Client: A proline flanked by an isoleucine and a tyrosine marks a site made mostly of strands on my target, a DUF3617 domain-containing protein from Sphingomonadales.

The target sequence: MRSLLLRAALGLGIGLAATAAASPETARDLSALSALDSGRWQIRDLDSGASQTLCVGDRRVLMQIRHGAAQCEWTVIRNEARQSTITYSCPNGSGRTAMRLETPRLAQIDSQGVLNGIPYGMRAEARRTGACR

The starting minibinder, 69 residues long: QFSLFSSLSSSDRRRFYEEYKRIKRRNPNSSPSEIKEELIEFFKKDLGIDLDEEDKEQLEFYLELLFNQ

Folding the sequences together gives this model.
């Protein structure tokens, strides 16, 4: 799934961007993303082992973690019950995120992009660990 | 599956971008393919990394992002 999605998302992203002149904002009703619970989430980078905590009210922040709350334009590549894939263009860079829903409190996230010109890659496990205050 | 840049330190990722900028400054009309070939050599010589074909595909993706800025 992830490997095929990564390569297909690149091709599909380019193709869908060419055919999707529609507003990216109205396409942000992502089924898998909507199924996630709000709250306190731990994001564990699977390559480095580093962890960070996010208070997630707007689940959309999970699709652009490295860009935070920046105003990004999304193009939906894949919108399935347990899989969401987008590309995004932000003021300080752009990228692609594939998110796989395992449970409403557990997701796998694969993001690749550039931030201020510097490339990043992140494979992460996102797990809801509690409530925000 | 690991991505090319997720296994690099933040310092090495910055060195990649600085090298990209140097290549562009030397040859402003370089094609993405020409820049890609120079960066493959940078990975090998400066970072000690021999890119496989999947890595090269990921490099192409990042170059597209940089060119479309």
């Amino acid at each position: 799934m992830r490997s095929l999605l990564l390569r297909a998302a690149l091709g599909l992203g380019i193709g869908l961007a060419a055919t999707a002149a529609a507003s990216p904002e109205t396409a942000r009703d992502l089924s898998a993303l909507s199924a996630l619970d709000s709250g306190r989430w731990q994001i564990r980078d699977l390559d480095s082992g580093a962890s960070q905590t996010l208070c997630v009210g707007d689940r959309r922040v999970l699709m652009q973690i490295r860009h935070g709350a920046a105003q990004c334009e999304w193009t939906v590549i894949r919108n399935e019950a347990r899989q969401s894939t987008i590309t995004y263009s932000c003021p300080n860079g752009s990228g692609r995120t594939a998110m796989r829903l395992e449970t409403p409190r557990l997701a796998q996230i694969d993001s690749q992009g550039v931030l201020n010109g510097i490339p990043y890659g992140m494979r992460a496990e996102a797990r809801r660990t509690g409530a925000c205050r | 599956q690991f991505s090319l840049f997720s296994s690099l330190s933040s310092s090495d990722r910055r060195r990649f971008y600085e090298e990209y900028k140097r290549i562009k400054r030397r040859n402003p009309n370089s094609s993405p393919s020409e820049i890609k070939e120079e960066l493959i050599e940078f990975f090998k010589k400066d970072l000690g990394i021999d890119l496989d074909e999947e890595d090269k595909e990921q490099l192409e993706f990042y170059l597209e992002l940089l060119f479309n800025q």

Consultant: That proline is the target's Pro119. All the structures and binding effects we discuss are computed, and none is measured.

Client: Would dropping the binder edit phenylalanine 61 to histidine mean missing a better design?

Consultant: No, predicted binding declines. Position 61 is in helix 3, but neither the start nor this variant has a reliable pose, so contacts can't explain it.

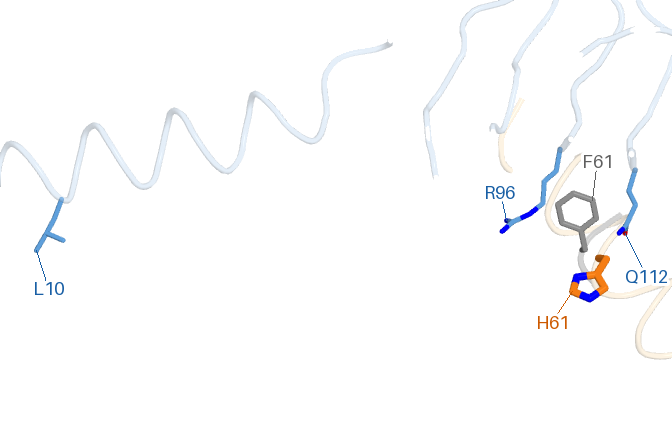
Phenylalanine 61 to histidine, with the old side chain gray, the new one orange, and target Leu10, Arg96 and Gln112 blue. The close-ups each come from a single predicted structure, whose polar contacts are dashed; the text follows the consensus of the predictions, so the two can differ.

Client: Where does phenylalanine 5 to glutamate land relative to the start?

Consultant: Below it in predicted binding. This loop position trades a nonpolar ring for a charge, and the pose remains uncertain.

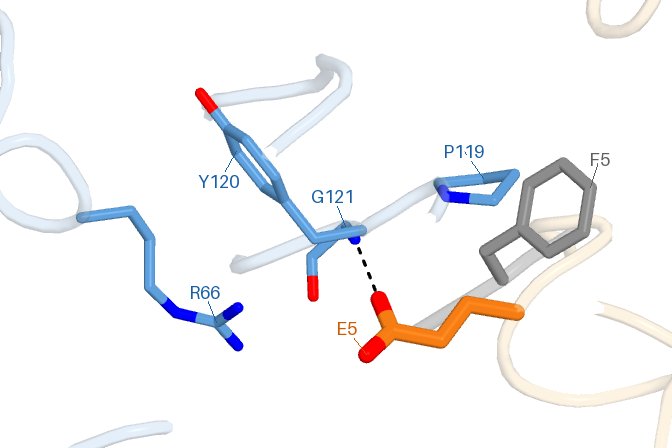
Phenylalanine 5 to glutamate, with target Arg66, Pro119, Tyr120 and Gly121.

Client: Does leucine 59 to valine weaken or strengthen binding?

Consultant: It greatly strengthens predicted binding, giving the best design so far. The model now settles on a pose, yet Val59, in helix 3, has no consistent contact with the target. The smaller side chain may act indirectly, through the binder's own packing.

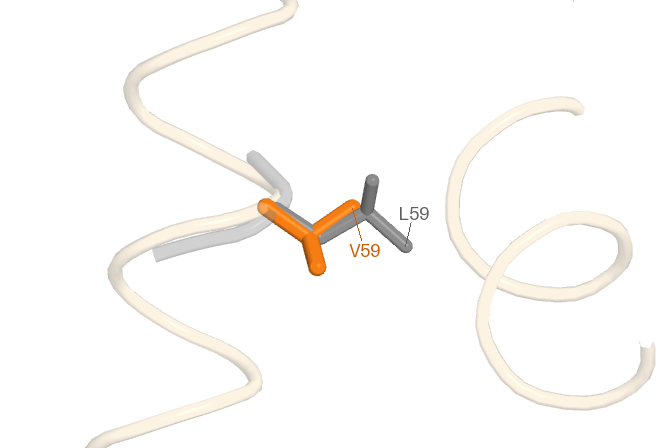
Leucine 59 to valine, with no target residue close enough to draw.

Client: Tell me whether serine 6 to arginine affects binding to the target.

Consultant: It seems to: modelled binding weakens. In the binder's opening loop, Ser6 hydrogen-bonds to target Asp47 and rests against Gly121 and Met122. Arginine makes a salt bridge to Asp47 but approaches the target's positive Arg123, while binder Phe5 loses target Gln112 and Tyr120. Those costs may outweigh the bridge.

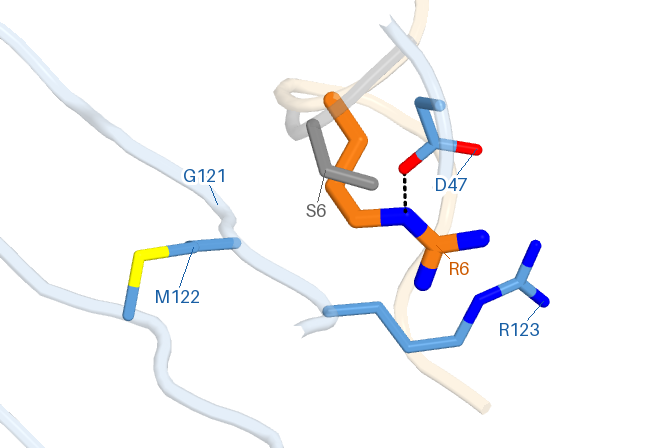
Serine 6 to arginine, with target Asp47, Gly121, Met122 and Arg123.

Client: Tag tyrosine 62 to histidine as better, worse or a tie.

Consultant: Much worse, by prediction. From helix 3, Tyr62 touches target Val114 and Pro119 and hydrogen-bonds to the Gly117 backbone. Histidine keeps Pro119 but bonds to the Gly113 and Tyr120 backbones instead, and binder Phe2 loses target Arg96, Asp110 and Ser111. The interface shifts, though that doesn't clearly explain so large a fall.

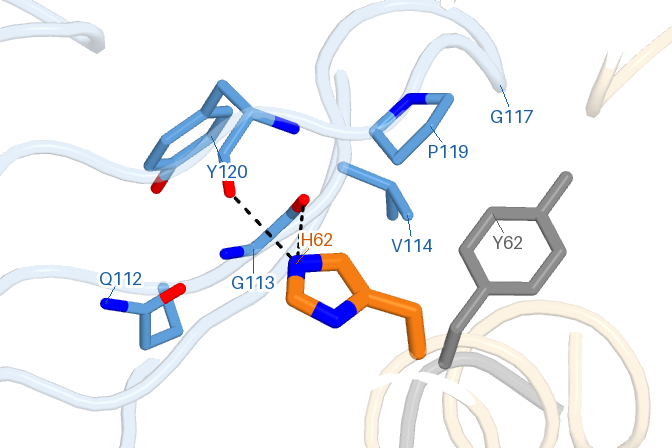
Tyrosine 62 to histidine, with target Gly113, Val114, Gly117, Pro119 and Tyr120.

Client: If I drop serine 3 to methionine, do I miss a better binder?

Consultant: No, predicted binding is about the same, so the Val59 design stands. In the loop, Ser3 only grazes target Arg123. Methionine lies against it, while binder Phe2 loses target Asp110 and Ser111, perhaps an even trade.

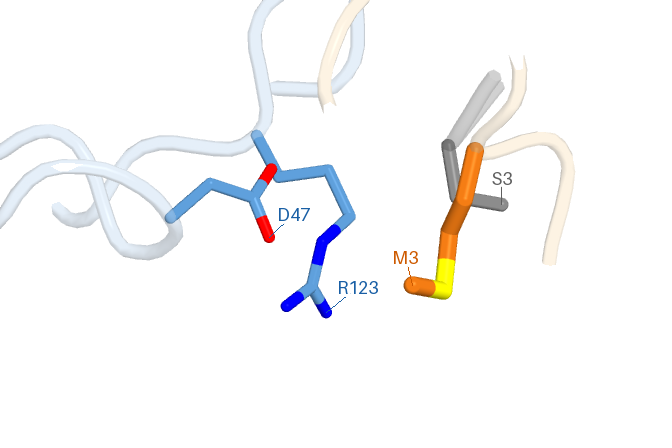
Serine 3 to methionine, with target Asp47 and Arg123.

Client: Where does phenylalanine 2 to glutamate land against the best design so far?

Consultant: Below it, in the prediction. Loop residue Phe2 lies across target Arg96, Asp110, Ser111 and Gln112, with a backbone hydrogen bond to Asp110. Glutamate merely brushes Arg123, and binder Phe5 and Gln58 lose target Gln112. The ring probably helps seat the loop.

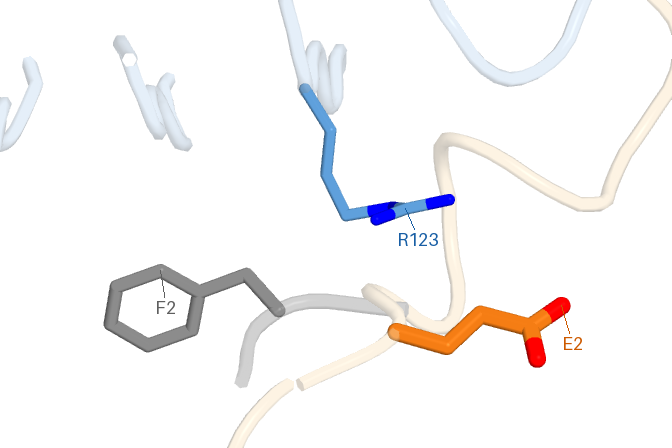
Phenylalanine 2 to glutamate, with target Arg123 and the old binder laid onto the new pose.

Client: Is binding weaker or stronger with leucine 65 to tyrosine?

Consultant: Far weaker, as modelled. Leu65, in helix 3, sits against target Ser94, Gly113 and Val114. Tyrosine keeps these and adds Gly95, but binder Gln58 loses its backbone hydrogen bond with target Gln112, and binder Phe2 loses some contact too. The larger ring may nudge the helix out of place.

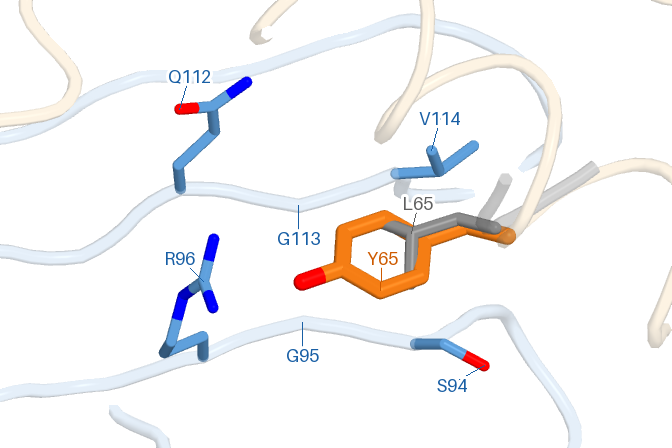
Leucine 65 to tyrosine, with target Ser94, Gly95, Gly113 and Val114.

Client: Tell me whether this combination affects binding: serine 3 to methionine, serine 6 to arginine, glutamine 58 to serine and tyrosine 62 to histidine.

Consultant: It seems to: predicted binding improves, and all four edits carry forward. Arg6 forms a salt bridge to target Asp47. His62 touches target Gln112, Gly113 and Pro119 and hydrogen-bonds to the Tyr120 backbone. Met3 has no lasting contact, nor does Ser58 in helix 3, where glutamine met target Gln112. Binder Phe2 now makes a backbone hydrogen bond with Gln112, and binder Leu66 reaches target Val114 and Gly117.

Arg6 and His62 each lower predicted binding alone, and Ser58 has no solo trial, so no single edit gets the credit.

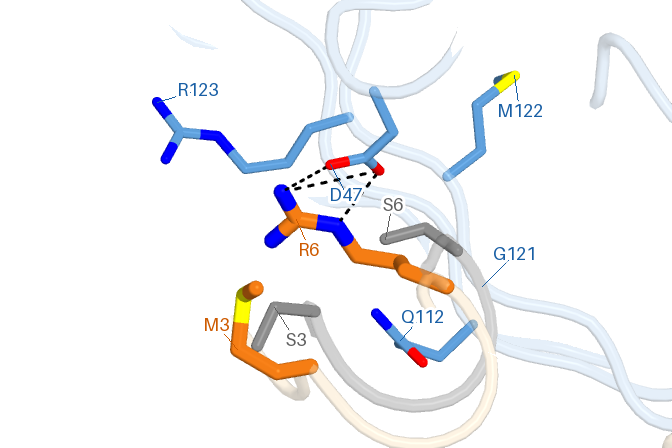
Serine 6 to arginine and serine 3 to methionine, with target Asp47, Gln112, Gly121, Met122 and Arg123.

Client: Is glutamine 1 to methionine better, worse or a tie?

Consultant: Worse, by prediction. At the loop's tip, Gln1 makes a backbone hydrogen bond with target Asp110. Methionine loses that bond and leans on Asp110 and Arg123, charged neighbours that probably suit a polar residue better.

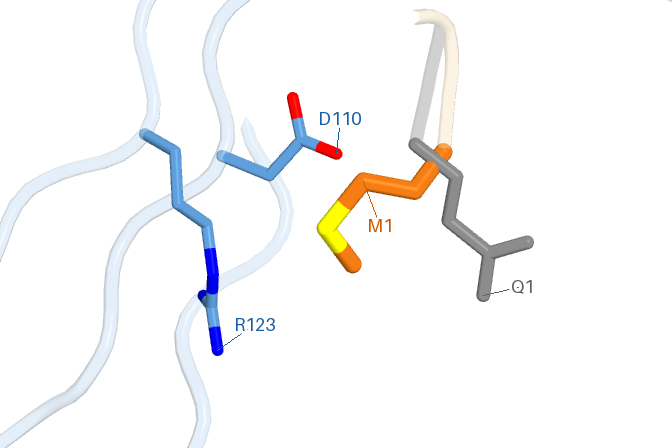
Glutamine 1 to methionine, with target Asp110 and Arg123.

Client: Would I miss a better binder by dropping arginine 6 to lysine?

Consultant: No, predicted binding declines sharply. Lysine touches the same target residues and stays near Arg123, but its salt bridge goes to Asp110 instead of Asp47. Charge alone seems insufficient; arginine's broad, flat end may fit Asp47 better.

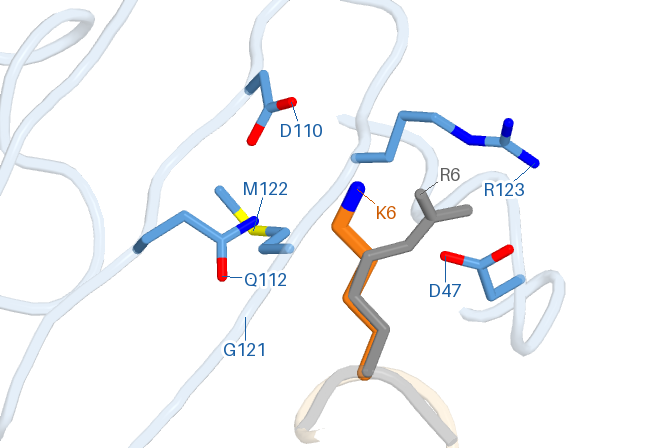
Arginine 6 to lysine, with target Asp47, Asp110 and Arg123.

Client: Where does serine 7 to histidine land?

Consultant: Above the best design so far in predicted binding, so it carries forward. Ser7, in the loop, has no regular target contact. Histidine reaches target Asp47, resting against it and hydrogen-bonding to it, while binder Gln1 gains a hydrogen bond to target Arg123. A longer donor plausibly secures this polar patch.

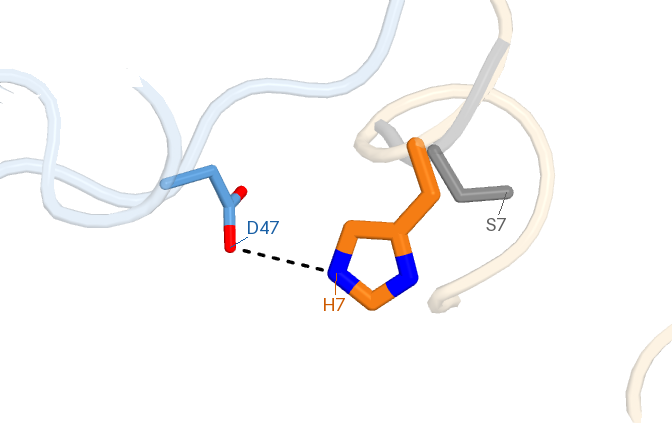
Serine 7 to histidine, with target Asp47.

Client: Does phenylalanine 5 to tyrosine weaken or strengthen binding?

Consultant: It weakens predicted binding greatly. Phe5 nestles against target Pro119 and Tyr120, whereas the tyrosine variant has no dependable pose. With glutamate also faring worse here, I infer that the spot favors a nonpolar side chain and may lack room for a hydroxyl.

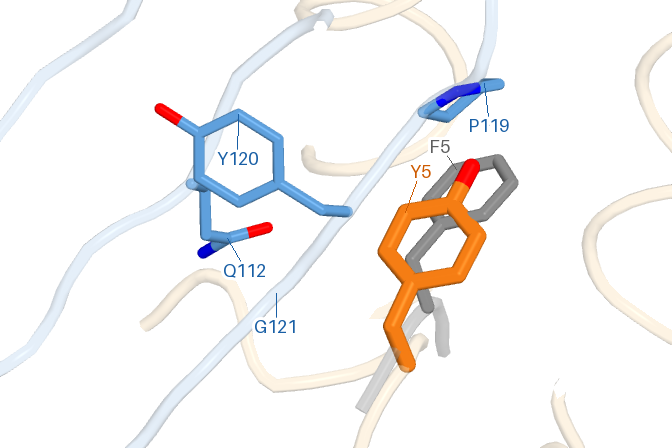
Phenylalanine 5 to tyrosine, with target Gln112, Pro119, Tyr120 and Gly121.

Client: Tell me whether arginine 6 to alanine makes a difference.

Consultant: It seems to: computed binding drops steeply. Alanine keeps only target Gly121, giving up the Asp47 salt bridge and the contacts with Met122 and Arg123. Binder Gln1 also loses its bond to Arg123. In this design, arginine's reach appears to be worth the nearby like charge.

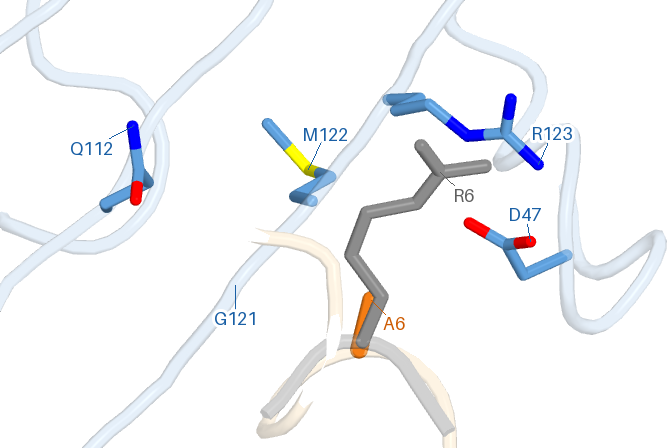
Arginine 6 to alanine, with target Asp47, Gly121, Met122 and Arg123.

Client: Which tag fits phenylalanine 61 to asparagine: better, worse or tie?

Consultant: Worse, by a wide predicted margin. Phe61 lies against target Arg96 and Gln112, and with asparagine the pose becomes uncertain. A small amide probably can't cover those long side chains as a ring does.

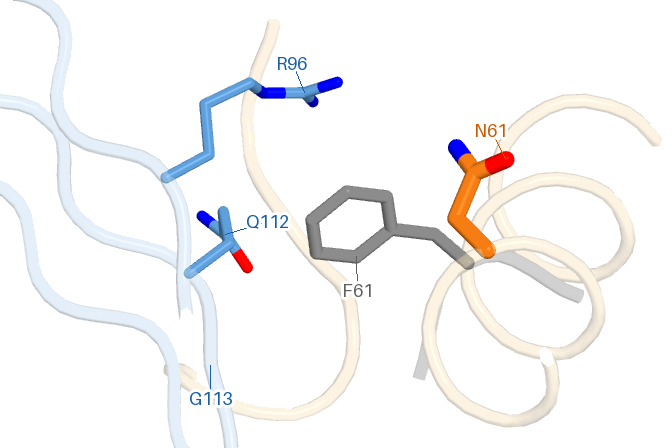
Phenylalanine 61 to asparagine, laid onto the earlier design's pose, with target Arg96, Gln112 and Gly113.

Client: What about phenylalanine 61 to histidine, now on the best design so far? Would dropping it mean missing a better binder?

Consultant: No, predicted binding falls a long way. His61 holds neither target Arg96 nor Gln112, and binder Gln1, Phe2 and Phe5 all lose contacts. A smaller, more polar ring seems unable to stand in for phenylalanine.

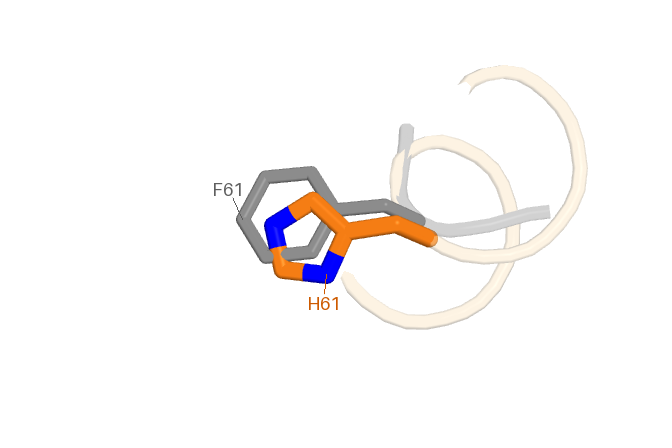
Phenylalanine 61 to histidine, with the old binder laid onto the new pose and no target residue close enough to draw.

Client: Where does a variant land with glutamine 1 to glutamate, arginine 6 to histidine, arginine 13 to methionine and phenylalanine 61 to glycine?

Consultant: Far below in predicted binding, with no trustworthy pose. The replaced residues all meet the target: Gln1 at Arg123, Arg6 at Asp47, Arg13 at Pro119, and Phe61 at Arg96 and Gln112. Other trials make positions 6 and 61 suspects, but the effects can't be separated.

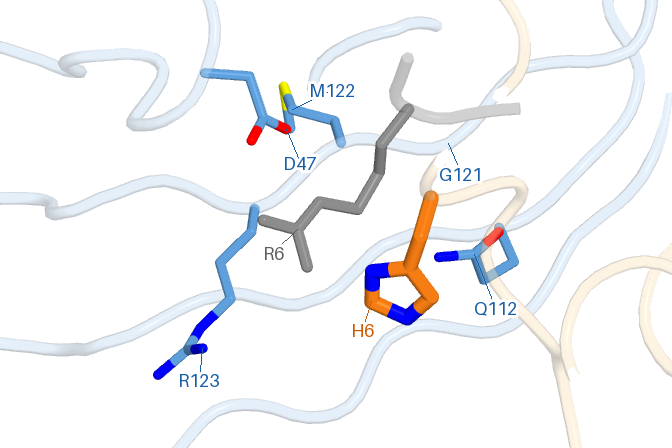
Arginine 6 to histidine, laid onto the earlier design's pose, with target Asp47, Gly121, Met122 and Arg123.

Client: Does arginine 13 to lysine weaken or strengthen binding?

Consultant: Neither; predicted binding is steady, and the edit isn't carried forward. From helix 1, Arg13 touches target Pro119 and hydrogen-bonds to its backbone, but sits near the target's positive Arg66. Lysine keeps the Pro119 contact and sheds both the bond and the close like charge, which may cancel out.

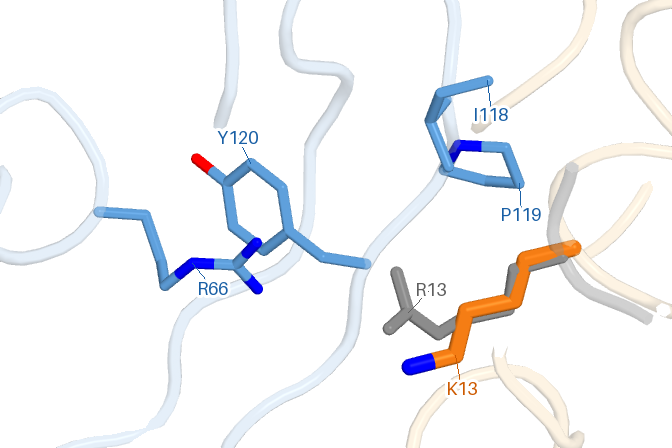
Arginine 13 to lysine, with target Arg66, Ile118, Pro119 and Tyr120.

Client: Which design is best overall?

Consultant: The one carrying Met3, Arg6, His7, Ser58, Val59 and His62. It is predicted to bind far better than the start, and its interface is modelled with confidence.

Its sequence: QFMLFRHLSSSDRRRFYEEYKRIKRRNPNSSPSEIKEELIEFFKKDLGIDLDEEDKESVEFHLELLFNQ

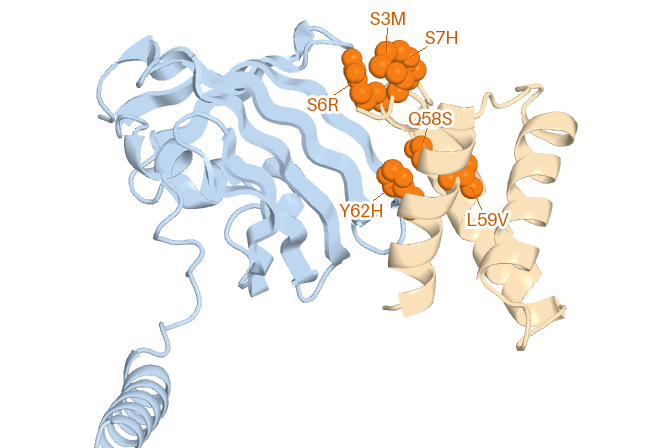
The final complex, with the target pale blue, the binder pale orange, and side chains that differ from the start as orange spheres.

Client: What does this target want from a binder?

Consultant: The predictions favor nonpolar rings at binder positions 2, 5 and 61: Phe2 on target Gln112, Phe5 on Pro119 and Tyr120, and Phe61 on Arg96 and Gln112. They favor leucine at 65, against target Gly113 and Val114, and valine at 59, away from the interface. Binder Arg14, Phe16, Tyr17 and Leu66 also line the target's stretch from Val114 to Pro119, though no trial tests them.

On the polar side, they favor glutamine at 1 near target Arg123, and histidine at 7 and arginine at 6 facing target Asp47. Arg6, like His62 against the target's backbone, comes out ahead only as part of the combined edit. Position 3 tolerates serine or methionine, and 13 takes arginine or lysine.

The predictions argue against polar replacements for the three phenylalanines, tyrosine at 65, methionine at 1, and lysine or alanine in place of Arg6.